Designing a nanobody against a Cordycipitaceae protein kinase-like domain protein

Target sequence: MAYNTLPDVSSAFAAYDKCSGDALAKHLMRDLFRTHNVQGTFGLVLLHRHCLLSTGERMTAMRGAKSPAPSQLGDPAVWRVNMADGRMIPVEFALEAGEVDWRDLRLQVFVKEFLALLIEHHAHKHFGLCLYPGDGYPGHIEVTDGRSTVGLSPDEAHTLPPGDLREAAWFYSNDHLERGYKNYCFNSRQ

Starting nanobody sequence: QVQLVETGGGLVQAGGSLRLSCAASGSTFRIDEIGWFRQAPGKEREFVATIFSRNGSTYYADSVKGRFTISRDNGKNMVYLQMHSLKPEDTAIYYCAAEVPDPDNPPKSYSYWGQGTQVTVSS

Modelled complex:
Amino acid sequence: MAYNTLPDVSSAFAAYDKCSGDALAKHLMRDLFRTHNVQGTFGLVLLHRHCLLSTGERMTAMRGAKSPAPSQLGDPAVWRVNMADGRMIPVEFALEAGEVDWRDLRLQVFVKEFLALLIEHHAHKHFGLCLYPGDGYPGHIEVTDGRSTVGLSPDEAHTLPPGDLREAAWFYSNDHLERGYKNYCFNSRQ
Amino acid sequence: QVQLVETGGGLVQAGGSLRLSCAASGSTFRIDEIGWFRQAPGKEREFVATIFSRNGSTYYADSVKGRFTISRDNGKNMVYLQMHSLKPEDTAIYYCAAEVPDPDNPPKSYSYWGQGTQVTVSS
């Protein structure tokens, strides 16, 4: 079960710091996404899990929250790259996300370069791709709630207990001086 | 609010060295990164180098790798750009900029900018 191979939130944050994730996520990947003109299709995501799935489950986004769901529910929405063969392995799903045609030659070139960049920075286990959520997306704060997540709006950040609030997904702008929108992940107890 | 002031610009011959300083004041504890940008006449402002607050890691534009070094004071209120092997094409106004993360206004890349300092490299 590919989702269960992902690091938990704390381990994902630690991996980000160890691989110099700031430079990778805020500069290198932005340049790569813009070069291939995929910022309207994908974002970069820090791979992490909020729970362990049972047999017959998949993590599926529904109305801004993610929960374990039956394994046939939803379309692929978050992928990790398989280092051995360059295939995109779905790890999260979303209702009515549509399908990505990974046979598209432009996408094949992008994925090859994406994987090469990750390997160069020892980060192929730490970052993946997610679907671009659409224009006007304001970003969200992801909070683990049992086996599910709850999405808070950015202006609700002050309601959180003490913890670690970190960037966990990056959606790049066409403007070269703008970083674009971000999702955040909250990890309580720190 | 954060205020940024650049100093250290001037005229230098090609092959020479110069060190720029960026002094940050105000609510500096919120700064996620401080970087340097430059703008030559008639050209777009371009990225030069940055240093991140979290772990002090750095990132450089390809055009300056190996020649420029960004560093910071242990107090994290001063950032330096040490420039070596300067070329006429390095002539520009150099700006420091700070990013302050703001979940309520996520589109912004750099929230605060200094007024800039002129660097002129003569041949």

The site on this kinase-like target includes a helical patch with D17, D22, A23, K26, H27 and L28, and a region of loops and strands with P138, P154, R166, E167 and L177 through Y184. The starting nanobody meets the helical patch mainly with CDR2 and the other region mainly with CDR3. Residues are numbered sequentially along each chain, not by an antibody numbering scheme.

All structures and binding effects here are computed, not measured. Every substitution is in the binder, and each design is compared with the baseline, meaning the best design so far.

1. Q: What happens with F52D in CDR2 and P107R in CDR3? A: Predicted affinity is far lower, and the design is set aside. In the baseline, F52 lies against the target's D22, A23 and H27, while P107 rests on its Y181. The variant has no reliable modelled pose. Aspartate removes an aromatic surface and may be repelled by the target's D22, but the two substitutions cannot be judged separately.

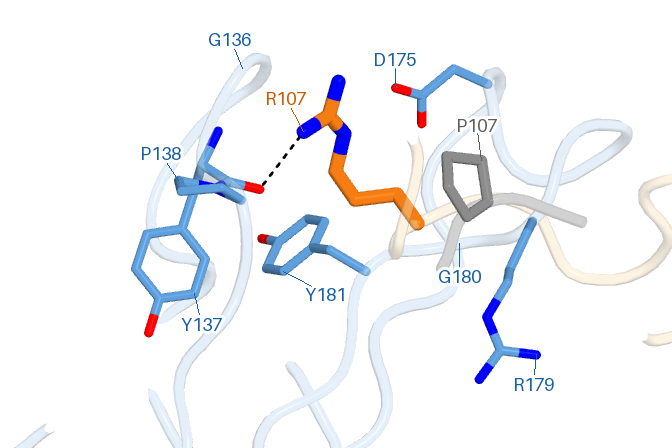
P107R near the target's P138, R179 and Y181, with the old side chain gray, the new one orange and target residues blue. The close-ups each come from a single predicted structure, whose polar contacts are dashed; the text counts only contacts that most of the models share.

2. Q: How does E33S/Y110D, in CDR1 and CDR3, fare? A: It is expected to be a much weaker binder, so the baseline stays. Both original residues engage the target's R179: E33 through a salt bridge, Y110 through a hydrogen bond and packing. The variant cannot be placed with confidence. Removing both partners of that arginine may be the problem, and the new aspartate does not appear to compensate.

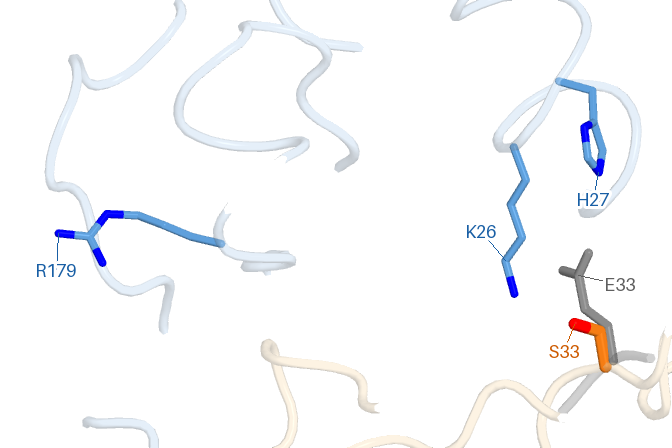
E33S with the target's K26, H27 and R179.

3. Q: What is the effect of R54K in CDR2 with E99W in CDR3? A: The pair is predicted to weaken binding greatly and is not kept. R54 forms salt bridges with the target's D17 and D22 and lies against R166, despite their like charges. E99 pairs with the target's R179 and K182. No dependable pose emerges. Lysine keeps the charge but lacks arginine's broad hydrogen-bonding group, and tryptophan cannot form salt bridges, so either could contribute.

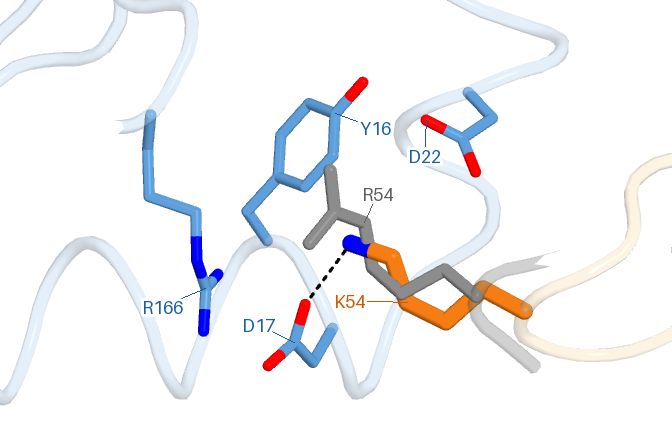
R54K beside the target's Y16, D17, D22 and R166.

4. Q: What does S111L in CDR3 do? A: The modelled interaction gets much stronger, and this design becomes the baseline. S111 has no consistent target contact, whereas leucine nestles against the target's R179, probably using the hydrocarbon part of that long side chain. The pose also shifts. The binder's N105 and P107 reach the target's P154 and G139 respectively, and the P106 backbone hydrogen-bonds to Y184. The binder's E99 escapes the like charge of E167, although D32 loses its salt bridge to K26 and F37 leaves L177. The benefit may come from this repositioning as well as from the leucine contact.

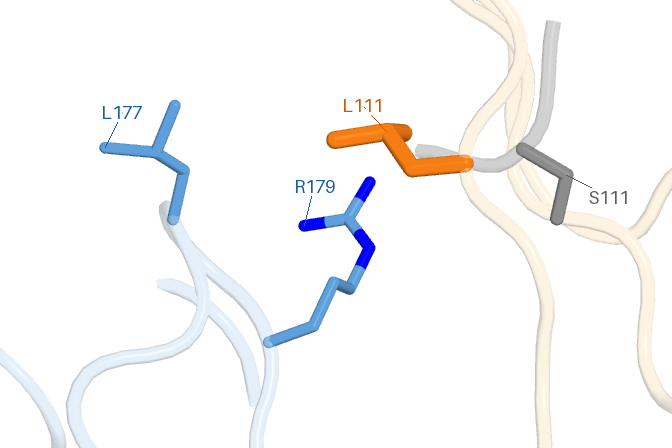
S111L next to the target's L177 and R179.

5. Q: What follows from F52E in CDR2 with L111D in CDR3? A: Predicted affinity drops sharply, and the baseline is unchanged. F52 had covered the target's D22, A23 and H27, and L111 had leaned on R179. With acids in both places, the pose is uncertain. An aspartate might seem a natural partner for arginine, but this design gives up nonpolar packing on both sides of the site, which could outweigh any attraction.

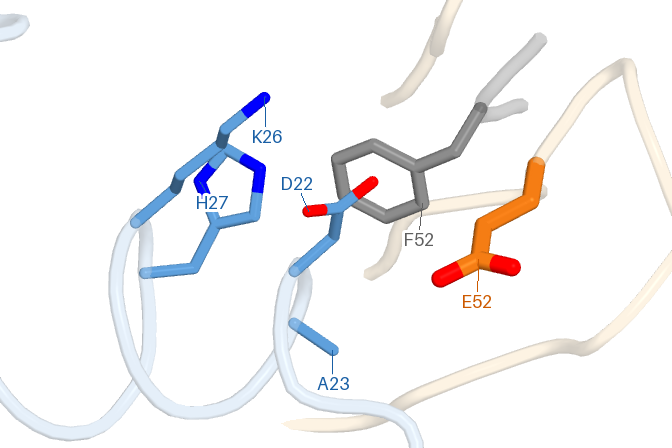
F52E facing the target's D22, A23, K26 and H27.

6. Q: How does Y59N in CDR2 compare? A: It is expected to be a far weaker binder and is dropped. Y59 spreads across the target's A23, H27 and L28, and with asparagine the model finds no convincing pose. Because this substitution comes alone, the loss traces to position 59. A short polar amide probably cannot cover the helical surface as the ring does.

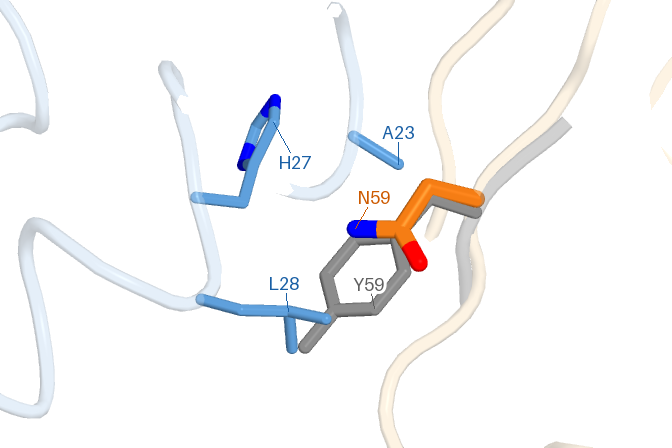
Y59N near the target's A23, H27 and L28.

7. Q: What about E33K in CDR1 with P101V in CDR3? A: The modelled interaction gets much weaker, leaving the baseline in place. E33 now hydrogen-bonds to the target's H27 as well as pairing with R179, while P101 only grazes Y184. The variant has no trustworthy pose. Reversing the charge beside R179 is a plausible cause, though valine could also alter the loop.

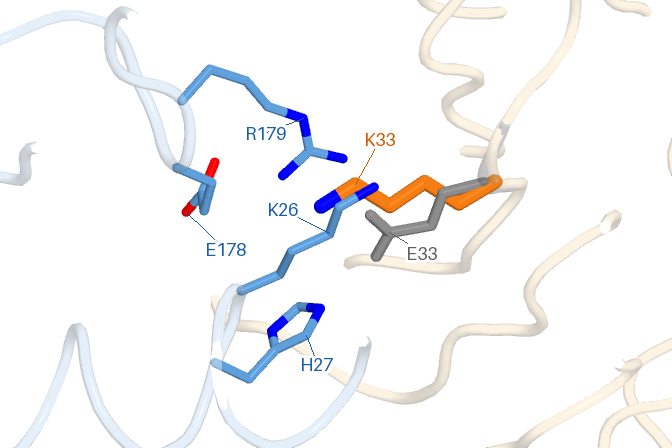
E33K with the target's K26, H27, E178 and R179, shown with the variant laid onto the earlier design's pose.

8. Q: What comes of E33Y in CDR1 with Y59R in CDR2? A: Together they are predicted to weaken binding severely, and neither is kept. They replace the acid that meets the target's H27 and R179 and the ring that covers A23, H27 and L28. The binder's placement becomes unreliable. The result fits a preference for the original chemistry at these positions, without showing which matters more.

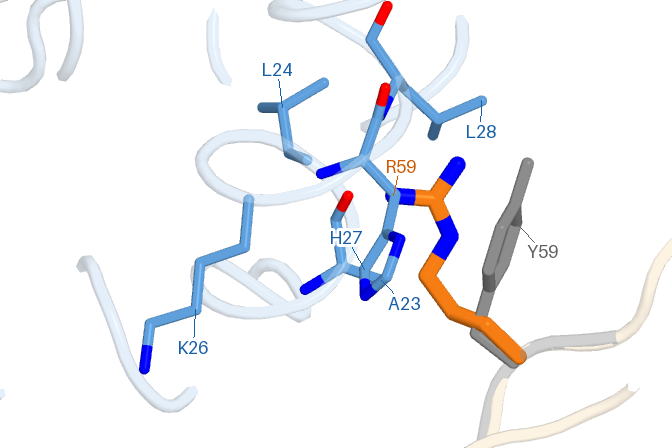
Y59R by the target's A23, K26, H27 and L28, shown with the variant laid onto the earlier design's pose.

9. Q: What does L111T in CDR3 change? A: Predicted affinity is lower, so leucine stays. Threonine only brushes the target's R179, where leucine makes firmer contact, and the binder's R54 also stops packing against R166. This single substitution suggests that a short, partly polar side chain offers R179 too little surface.

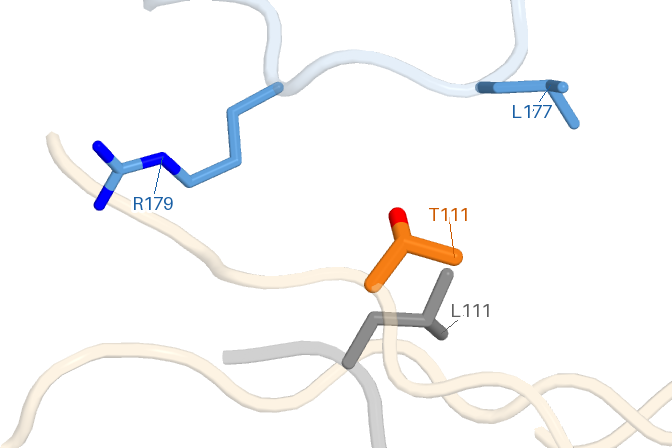
L111T beside the target's L177 and R179.

10. Q: How does R54K in CDR2 fare alongside E99T in CDR3? A: The design is expected to be a much weaker binder and is discarded. In this baseline, R54 pairs with the target's D17 and D22 and touches Y16 and R166. E99 forms salt bridges with the target's K26, R179 and K182. No pose can be assigned confidently. Losing an acid among these basic residues is probably costly, but as in design 3, its effect is entangled with R54K.

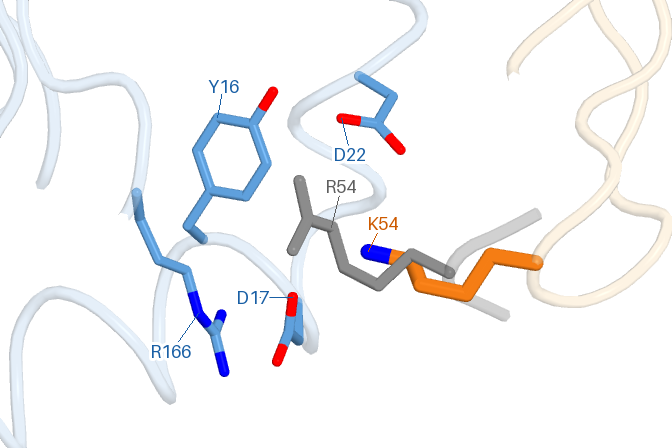
R54K among the target's Y16, D17, D22 and R166.

11. Q: What is the result of P101S/P107S, both in CDR3? A: The pair is predicted to strengthen binding and joins S111L in the baseline. P107 had rested against the target's G139, H140, I141, P154 and Y184. S107 keeps only P154 from that set, but hydrogen-bonds to the K182 backbone, including through its own backbone. Serine has a backbone NH and a hydroxyl, both absent in proline, which may explain this pairing. Position 101 goes from lightly touching the target's Y184 to lightly touching K182 too. Elsewhere, the binder's D32 gains a salt bridge to K182, F52 reaches K26, and N105 hydrogen-bonds to the P138 backbone. Neither serine can be credited alone.

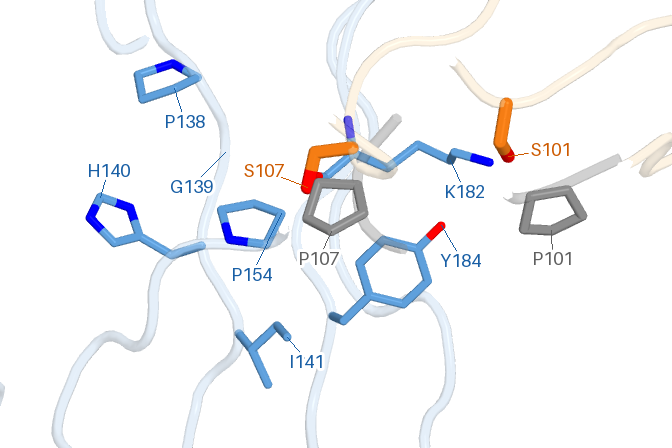
P107S and P101S with the target's G139, H140, I141, P154, K182 and Y184.

12. Q: What happens with D32K in CDR1 and L111Y in CDR3? A: Predicted affinity is far lower, and the baseline holds. D32 pairs with the target's K182 but sits near the like-charged E167. K32 instead pairs with E167 and hydrogen-bonds to Y184. Y111 still lies against the target's R179, while the binder's E99 gains a salt bridge to K26 and Y110 loses contact with L177. These reasonable-looking contacts do not explain so large a loss.

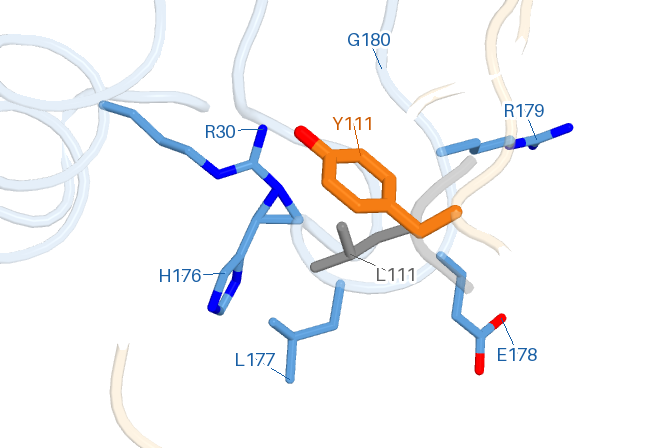
L111Y near the target's R30, L177, E178 and R179.

13. Q: How does N105Y/L111Q, both in CDR3, perform? A: The modelled interaction gets far weaker, so neither substitution is carried forward. N105 had hydrogen-bonded to the target's P138 backbone and L111 had pressed against R179, but neither replacement keeps a lasting contact. The pose moves, and the binder's D32 trades K182 for K26, E99 approaches the like-charged E167, and P103 meets A157. The binder's F52 and R54 lose their packing with K26 and R166 respectively. The original residues may help hold CDR3 in position.

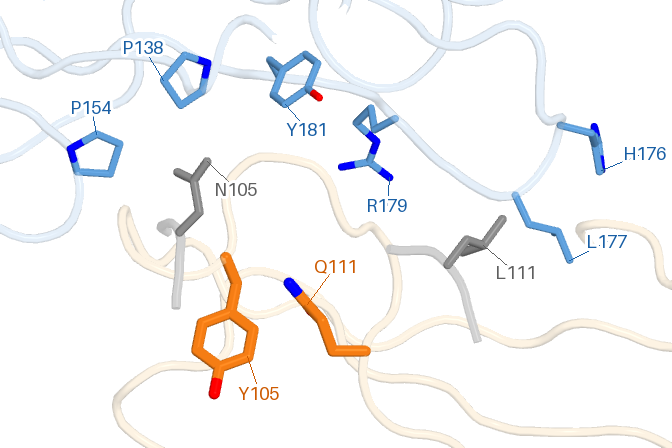
N105Y and L111Q with the target's P138, P154, L177 and R179.

14. Q: What do S57N in CDR2 and P106I in CDR3 do? A: This design is expected to be a stronger binder and becomes the baseline. I106 retains proline's contact with the target's P154 and the backbone hydrogen bond to Y184, and it adds packing against Y184. A branched hydrocarbon plausibly suits those rings. N57 loses serine's faint contact with the target's D22, but the binder's N55 now hydrogen-bonds there, while F52 leaves A23. The gain could come from either loop.

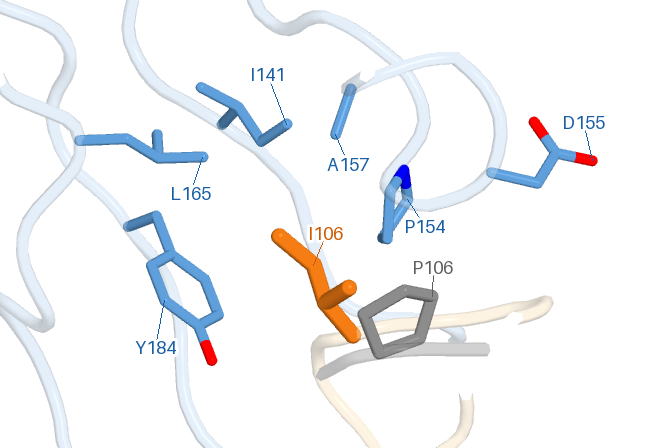
P106I near the target's I141, P154, L165 and Y184.

15. Q: What is the effect of R54W in CDR2 with S101E in CDR3? A: The pair is predicted to weaken binding, and the baseline stays. W54 hydrogen-bonds to the target's D22 and lies against D22 and R166, but arginine's salt bridges to D17 and D22 are gone. S101 hydrogen-bonds to the target's K182 in this baseline, whereas E101 merely skims Y184. The binder's E33 gains packing with H27. The added packing seems not to repay the lost polar contacts.

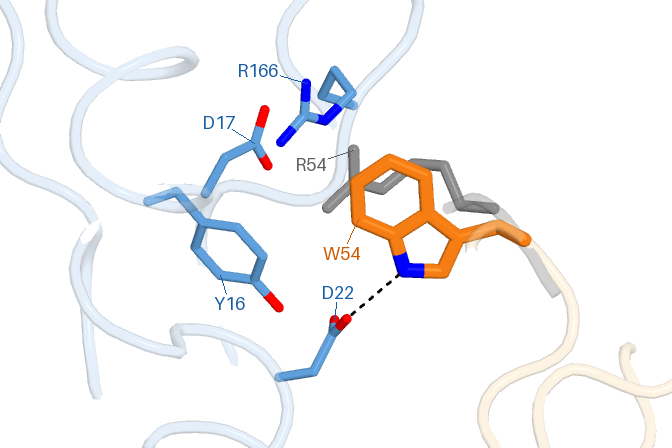
R54W with the target's Y16, D17, D22 and R166.

16. Q: How does S109H in CDR3 fare? A: Predicted affinity is lower, so serine is retained. S109 hydrogen-bonds to the target's K182. Histidine instead rests against K182, hydrogen-bonds to Y184 and pairs backbone to backbone with G180, while the binder's E99 gains a salt bridge to K182. The contacts alone do not account for the decline, though serine's hydrogen bond may be worth more than its replacements.

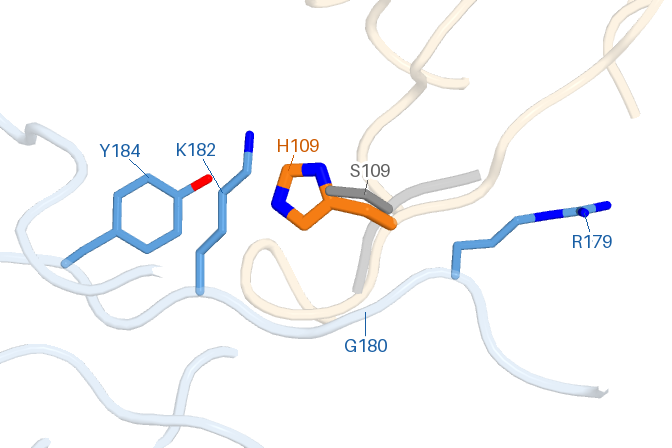
S109H beside the target's R179, G180, K182 and Y184.

The best design overall is design 14, which carries S57N/P101S/P106I/P107S/S111L. Its interface is modelled with confidence, and it is expected to be a much stronger binder than the starting nanobody.

Final sequence: QVQLVETGGGLVQAGGSLRLSCAASGSTFRIDEIGWFRQAPGKEREFVATIFSRNGNTYYADSVKGRFTISRDNGKNMVYLQMHSLKPEDTAIYYCAAEVSDPDNISKSYLYWGQGTQVTVSS

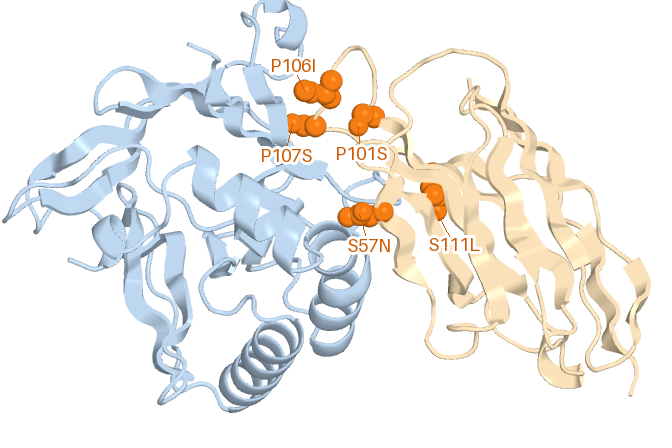
The whole final complex, with the target pale blue, the binder pale orange and side chains that differ from the start as orange spheres.

Against the target's helical patch, the predictions favor aromatic cover around H27, supplied by the binder's F47, F52 and Y59, with E33 adding a hydrogen bond. They also favor keeping the binder's R54 opposite the acidic D17 and D22. Around the target's R179 and K182, they favor acids at binder positions 32 and 99, leucine at 111, and small hydrogen-bonding serines at 101, 107 and 109. Near the target's P138, P154 and Y184, they favor asparagine at binder position 105 and isoleucine at 106.

The support is most direct for Y59, S109 and L111, each of which is changed alone. The other preferences rest on paired substitutions or modelled contacts. The predictions argue against asparagine at 59, short polar residues at 111 and histidine at 109. More tentatively, they argue against acids at 52, lysine at 32 or 33, and removing the acid at 99.